Designing a nanobody against a STAS/SEC14 domain protein

The target is a STAS/SEC14 domain-containing protein from Alphaproteobacteria. The site spans a helical stretch, a neighbouring strand and the loops joining them. Every structure and every change in binding described here comes from computer prediction, with nothing measured at the bench.

Target sequence: MPLHWIIDSRTRLVAVTAEGDFTRTDLEAYLRAVDGGGAVAWRKLFDARHGRPAMGQDDMLAVSVLFRGYHQRGPVGALALVVTDAQAERVSRALGVLASADRSMRIFDDLDKARRWIESVPA

Starting nanobody: QVKLEESGGGSVQTGGSLRLTCAASGRTSYILLTGWFRQAPGKEREFVSGISRSGSFIGYADSVKGRFTISRDNAKNTVDLQMNSLKPEDTAIYYCAATNIFTRKLPIEIFDYWGQGTQVTVSS

The predicted pose of the binder on its target:
């Protein structure tokens, strides 16, 4: 519910928007949808500016294990992540912890710049 | 904007040690990777070492593995390069660089912010 996603096979892009508090369970549902749609290797555009993670340290660790599992199964596509200035420090630190494989990730404060970048990354 | 300022360069004899510090200021919350590059006279700028914002990912060039150690202090917004067992081949200008892109390969092309450089000279 707080995460809305579109899996677009024409462009091989997963677009995600967060609105409100989202939990570990919400992220797990998103990851299952991406996996079930065959889009794990696709480019991702994640707009988190209006979202708020309702996750503690144990939840973040559990999510990192899930991401590691996907990386072990094959390539995981590039990520463009859009955040506010207030979110930037926490997100930048979390991305470093969650990144366990060769994957391009970039953080932005502007959705249009993020979209331009992720669309320039090979599908 | 991000500003990077290197310090700690200087002259040492072969086998000596130096510690370089890169201090970051400005909009640093968006930096995902910080790295050290070096340029010897007449050569291209080359990768030395890099570190992610959390410190969980660290990379080294093969030529410096086991001799150099990269670390970060998030409270001070600094990234240090401890250089031990220095050789004349390590003589170069050392540059700090930063990016809001994460990759494990650390190609020079992803780094958008650069310091002015600090000279390291290793004499025989």
């Amino acid at each position: 519910m707080p995460l809305h996603w579109i899996i677009d096979s024409r462009t091989r892009l997963v677009a995600v928007t967060a609105e409100g508090d989202f939990t570990r369970t919400d992220l797990e549902a998103y990851l299952r949808a991406v996996d079930g749609g065959g889009a794990v290797a696709w480019r991702k555009l994640f707009d988190a500016r209006h979202g708020r993670p309702a996750m503690g340290q144990d939840d973040m660790l559990a999510v990192s294990v899930l991401f590691r599992g996907y990386h072990q199964r094959g390539p995981v596509g590039a990520l463009a992540l859009v955040v506010t200035d207030a979110q930037a420090e926490r997100v930048s630190r979390a991305l470093g912890v969650l990144a366990s494989a060769d994957r391009s990730m970039r953080i932005f404060d502007d959705l249009d710049k993020a979209r331009r970048w992720i669309e320039s990354v090979p599908a | 904007q991000v500003k990077l300022e290197e310090s700690g360069g200087g002259s040492v004899q072969t086998g000596g040690s130096l510690r370089l510090t890169c201090a970051a200021s400005g909009r640093t919350s968006y930096i995902l990777l910080t790295g050290w590059f070096r340029q010897a006279p007449g050569k291209e700028r080359e990768f030395v070492s890099g570190i992610s914002r959390s410190g969980s990912f660290i990379g080294y060039a093969d030529s410096v593995k086991g001799r150099f150690t990269i670390s970060r202090d998030n409270a001070k917004n600094t990234v240090d390069l401890q250089m031990n067992s220095l050789k004349p081949e390590d003589t170069a200008i050392y540059y700090c660089a930063a990016t809001n892109i994460f990759t494990r390969k650390l190609p020079i092309e992803i780094f958008d912010y650069w310091g002015q450089g600090t000279q390291v000279t290793v004499s025989s």

Residues are numbered sequentially along each chain, not by an antibody scheme. Target residues are always marked as such; all others belong to the nanobody, whose binding loops are CDR1, CDR2 and CDR3. Each round alters the parent sequence, meaning the best design so far.

Round 1. Problem: S29 in CDR1 rests against target A88 and E89 and makes a backbone hydrogen bond to target S92, while K105 in CDR3 only grazes target D102. What do S29G and K105Y do together?

Solution: The variant is predicted to bind worse, and the parent stays. No reliable pose emerges, so its contacts are unknown. Glycine may loosen CDR1, or tyrosine may suit the acidic neighbour less well than lysine does.

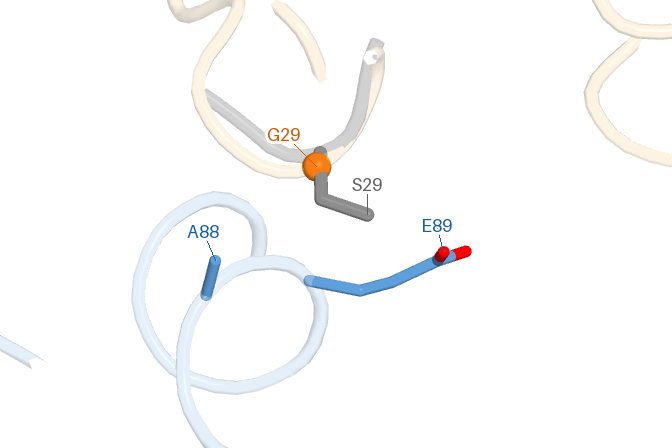
S29G beside target A88 and E89, with the old side chain gray, the new one orange and target residues blue. In every panel, a dashed line is a polar contact in that particular model; the text follows the consensus of the predictions, so the two can differ.

Round 2. Problem: In CDR1, Y30 lies against target V83, D85, A88 and I107 through D109, hydrogen bonding to target D85, and L32 touches target S92, L95 and I107. In CDR3, N100 hydrogen bonds to target R106 and the backbone of target I107. How does the combination Y30F, L32Q and N100D fare?

Solution: It is expected to be a weaker binder and is dropped. Its position on the target is uncertain. Removing the tyrosine hydroxyl, putting a polar group on a greasy patch or adding a charge could each be responsible.

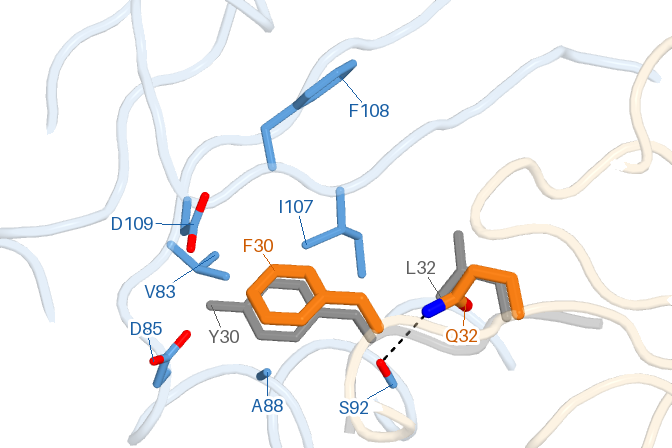
Y30F and L32Q with target V83, D85, A88, S92 and I107 through D109.

Round 3. Problem: I101 in CDR3 leans on target R106. What happens with I101E?

Solution: This change is predicted to be very helpful, and it enters the parent sequence. E101 still lies along target R106, but now forms a salt bridge with it and a hydrogen bond to target S104. N100 gives up its own contacts with that arginine. The gain probably comes from pairing a positive charge that isoleucine could only touch.

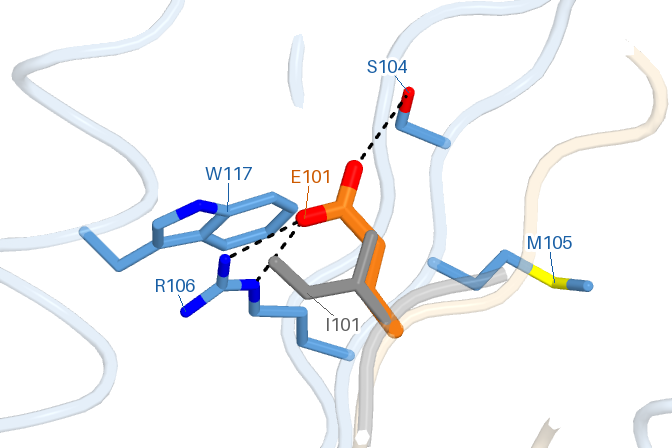
I101E with target S104, M105, R106 and W117.

Round 4. Problem: N100 now holds the target strand through hydrogen bonds to the backbone of target I107. What is the effect of N100L?

Solution: Predicted binding is far worse, with no dependable pose, so asparagine stays. Leucine is similar in size but has no side-chain hydrogen bonding groups, which may make it a poor neighbour for the polar edge of a strand.

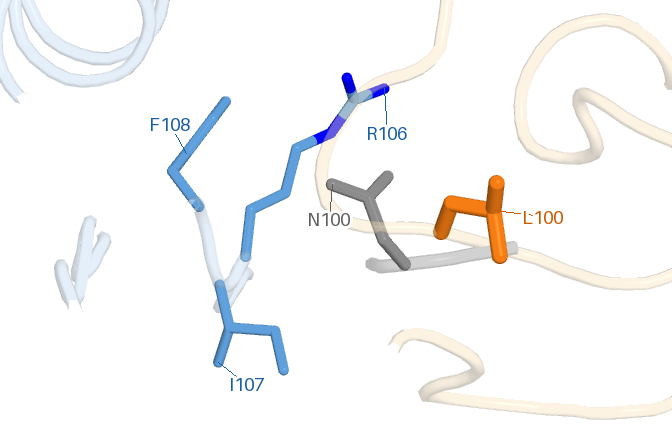
N100L, placed on the parent's pose, with target R106, I107 and F108.

Round 5. Problem: Y30 covers the patch around target D85. F102 in CDR3 sits against target A99 and M105, pairing backbones with the latter. What follows from Y30D and F102W?

Solution: The pair is predicted to be very harmful and is discarded. The variant cannot be placed with confidence. Aspartate would replace a broad ring with a negative charge near target D85 and D109, while tryptophan might crowd its site; either could explain the loss.

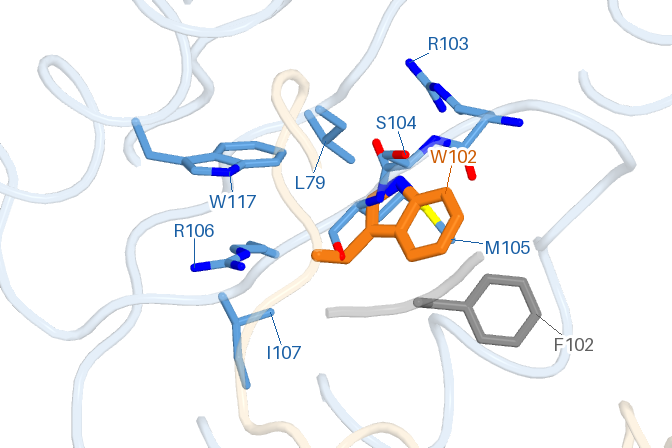
F102W, placed on the parent's pose, with target L79, R103 through I107 and W117.

Round 6. Problem: N100 bonds to the backbone of target I107, close to target R106. What does N100D do by itself?

Solution: The result is expected to be a much weaker binder, without a trustworthy pose, and the parent stands. Aspartate keeps the shape of asparagine but cannot donate a side-chain hydrogen bond, and it adds a negative charge next to E101. A nearby arginine is apparently not enough to make an acid welcome.

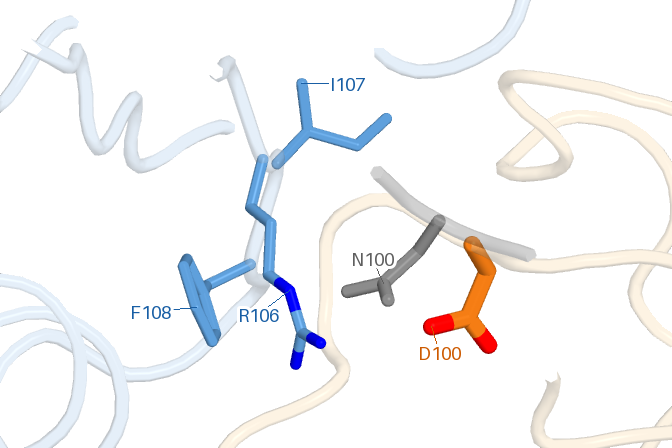
N100D, placed on the parent's pose, with target R106, I107 and F108.

Round 7. Problem: Y30 hydrogen bonds to both the side chain and backbone of target D85, and N100 to the backbone of target I107. How do Y30W and N100S compare?

Solution: The design is predicted to bind better, and both changes are kept. W30 covers the same patch, also reaches target T84 and retains a hydrogen bond to target D85. S100 keeps just the backbone pairing with target I107. Elsewhere, D112 gains a salt bridge to target R106, and E101 trades its bond to target S104 for contact with target W117. The larger ring may fill its site better, and a small neutral residue seems acceptable at 100, but their contributions cannot be separated.

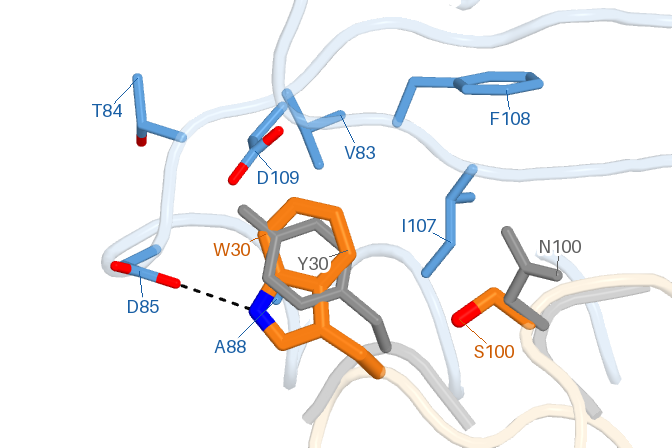
Y30W and N100S with target V83 through D85, A88 and I107 through D109.

Round 8. Problem: S54 in CDR2 scarcely meets target G96, and T103 in CDR3 skims target D102 through S104. What comes of S54D and T103S?

Solution: Together they are predicted to be helpful, giving a new parent sequence. D54 settles against target R93 and L95, with hydrogen bonds to the backbone of target S92, L95 and G96. R53 gains a bond to target S92, though a few packing contacts elsewhere lapse. Since S103 remains almost unengaged, a closer fit of CDR2 to the helix is the likelier explanation.

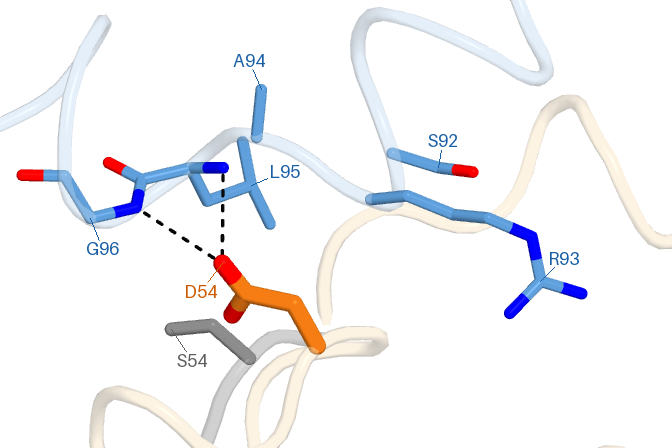
S54D with target S92 through G96.

Round 9. Problem: S29 touches target E89, while F102 rests on target A99 and pairs with the backbone of target M105. Where do S29W and F102V lead?

Solution: To a variant predicted to bind worse, which is set aside. W29 touches target A88 and E89, and V102 touches target A99 and M105 with the backbone pairing intact. However, L32 leaves target L95, and R53 and D54 lose hydrogen bonds to target S92. The new side chains may find contacts at the expense of their neighbours.

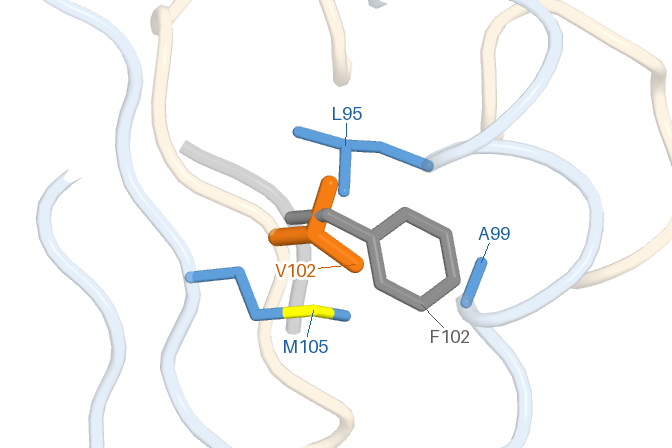
F102V with target L95, A99 and M105.

Round 10. Problem: S29 sits against target E89, and T99 in CDR3 only brushes target R106. What about S29I with T99N?

Solution: A much weaker binder is expected, and the parent is retained. With no credible pose, the cause is unclear. Isoleucine may fit badly beside the helix, or asparagine may disturb the base of CDR3.

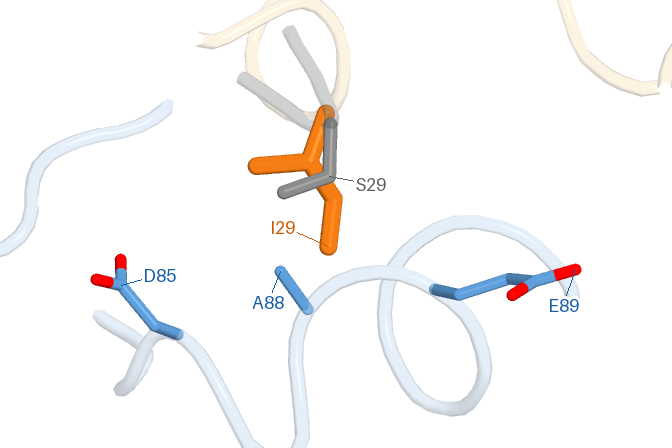
S29I with target D85, A88 and E89.

Round 11. Problem: R53 in CDR2 forms a salt bridge with target E89 and bonds to target S92, but lies near the like charge of target R93. D54 bonds to the helix backbone, and S103 hardly touches target S104. What results from R53S, D54W and S103Y?

Solution: This design is expected to be a stronger binder and becomes the parent sequence. S53 largely withdraws, giving up both the salt bridge and the repulsion. W54 lies across target L95, G96 and A99. Y103 covers target D102 through S104 and hydrogen bonds to target D102. R104 also gains a bond to the backbone of target A99, while S56 loses one to target G96. Broad aromatic contact plausibly outweighs the lost polar bonds, though no single change can take the credit.

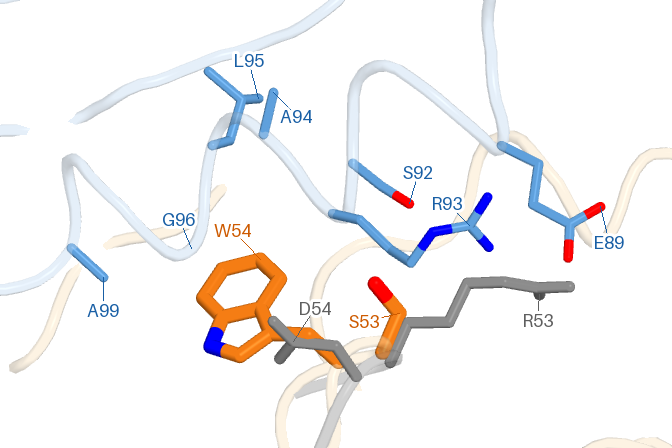
D54W and R53S with target E89, S92 through G96 and A99.

Round 12. Problem: R27 in CDR1 forms salt bridges with target D85 and D109. How does R27K behave?

Solution: The change is predicted to be harmless but brings no clear gain, so arginine stays. Lysine makes the same salt bridges, suggesting that a positive charge on a long side chain matters more here than its exact shape.

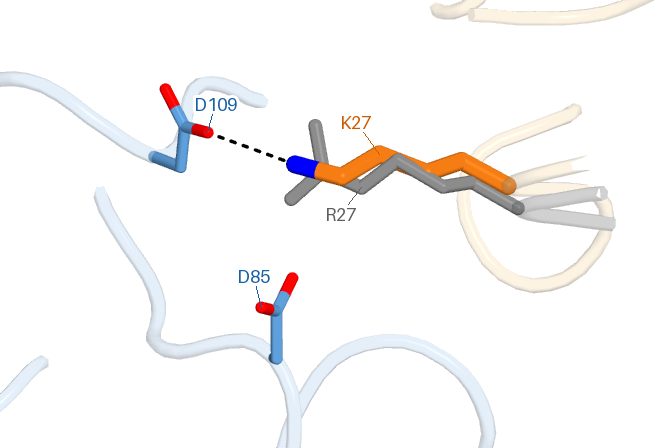
R27K with target D85 and D109.

Round 13. Problem: F102 packs against target A99 and M105. What happens when F102I is the only change?

Solution: The variant is predicted to bind far worse and is not kept. I102 preserves the backbone pairing and touches target L95 and M105, but leaves target A99. Both L32 and W54 lose target L95, and Y103 loses its bond to target D102. Being hydrophobic seems insufficient: the flat ring probably fits in a way that lets surrounding residues seat properly.

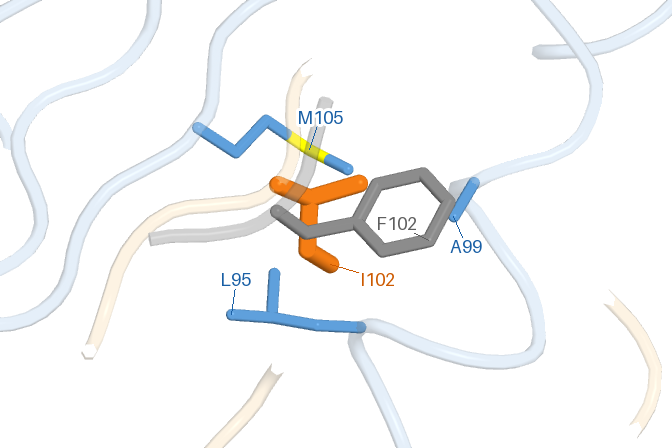
F102I with target L95, A99 and M105.

Round 14. Problem: S29 contacts target A88 and E89, and F102 contacts target A99 and M105. What do S29T and F102S bring?

Solution: They are predicted to be very harmful, leaving the parent unchanged. T29 gives up target A88 but gains a backbone bond to target S92. S102 holds target M105 but not target A99. W54 slips off target L95 and A99, and Y103 again loses its hydrogen bond. The resemblance to round 13 points to the missing ring, although threonine may contribute.

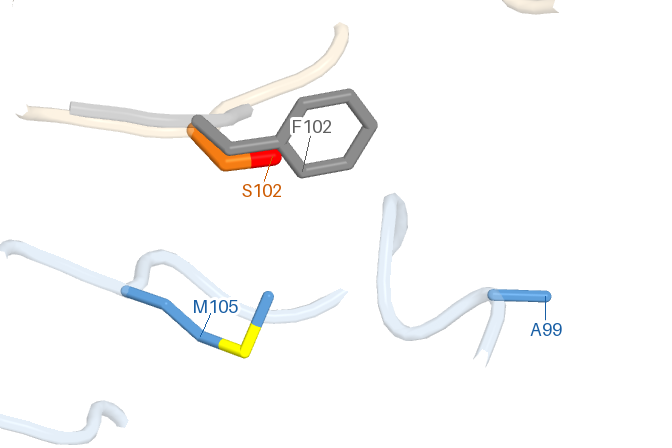
F102S with target A99 and M105.

Round 15. Problem: R104 in CDR3 hydrogen bonds to the backbone of target A99 and rests on target S100. What is the effect of R104T?

Solution: Binding is predicted to be much worse, so arginine remains. T104 forms a hydrogen bond to target D102, but Y103 loses its own, and the arginine's contacts vanish. Threonine is probably too short to reach the end of the helix, where exposed backbone carbonyls tend to favor a positive donor.

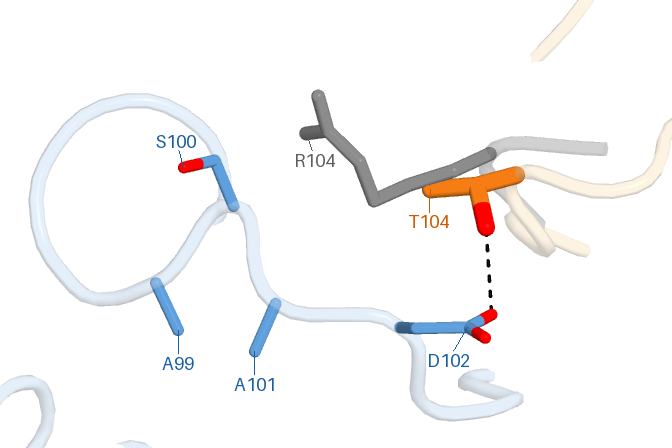
R104T with target A99 through D102.

Round 16. Problem: E101 forms a salt bridge with target R106 and bonds to target S104, while Y103 covers target D102 through S104. How do E101Q and Y103S fare?

Solution: This variant is expected to be a weaker binder and is dropped. Q101 touches target R106 and W117 without the salt bridge or hydrogen bond, and S103 makes only glancing contact. Losing the charge fits the lesson of round 3, though losing the ring may also matter.

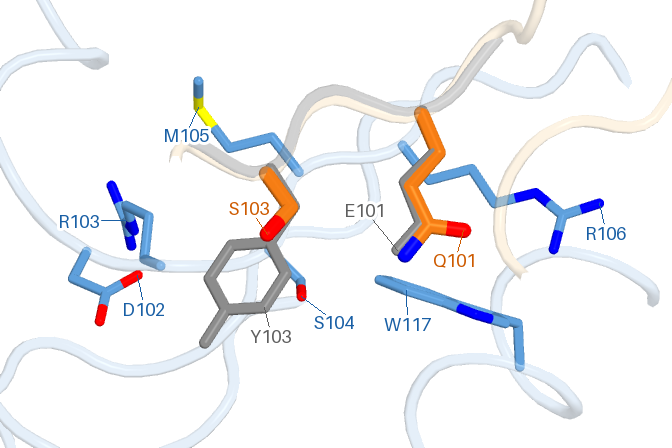
E101Q and Y103S with target D102 through R106 and W117.

The best design overall comes from round 11. It differs from the start by Y30W, R53S, S54W, N100S, I101E and T103Y, has a confidently modelled interface and is predicted to bind far better.

Final nanobody: QVKLEESGGGSVQTGGSLRLTCAASGRTSWILLTGWFRQAPGKEREFVSGISSWGSFIGYADSVKGRFTISRDNAKNTVDLQMNSLKPEDTAIYYCAATSEFYRKLPIEIFDYWGQGTQVTVSS

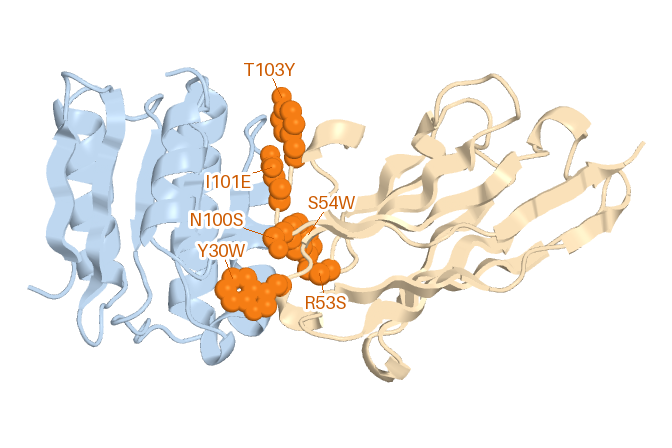
The whole final complex, with the target pale blue, the nanobody pale orange and side chains that differ from the start as orange spheres.

What does this target want? The predictions favor a CDR3 that pairs its backbone with target M105 and I107. Along that loop they favor a small or amide-bearing neutral polar residue at 100, glutamate at 101 facing target R106, phenylalanine at 102 against target A99 and M105, and arginine at 104 reaching the helix end. In CDR1, either arginine or lysine at 27 serves target D85 and D109. On evidence from combined changes, the predictions also favor hydrogen bonding aromatics at 30 and 103, and tryptophan at 54 joining L32 on target L95.

They argue against leucine or aspartate at 100, isoleucine at 102 and threonine at 104. Every other replacement of F102, and every replacement of S29, also belongs to a design predicted to bind worse, though always alongside another change, so both residues are best left alone.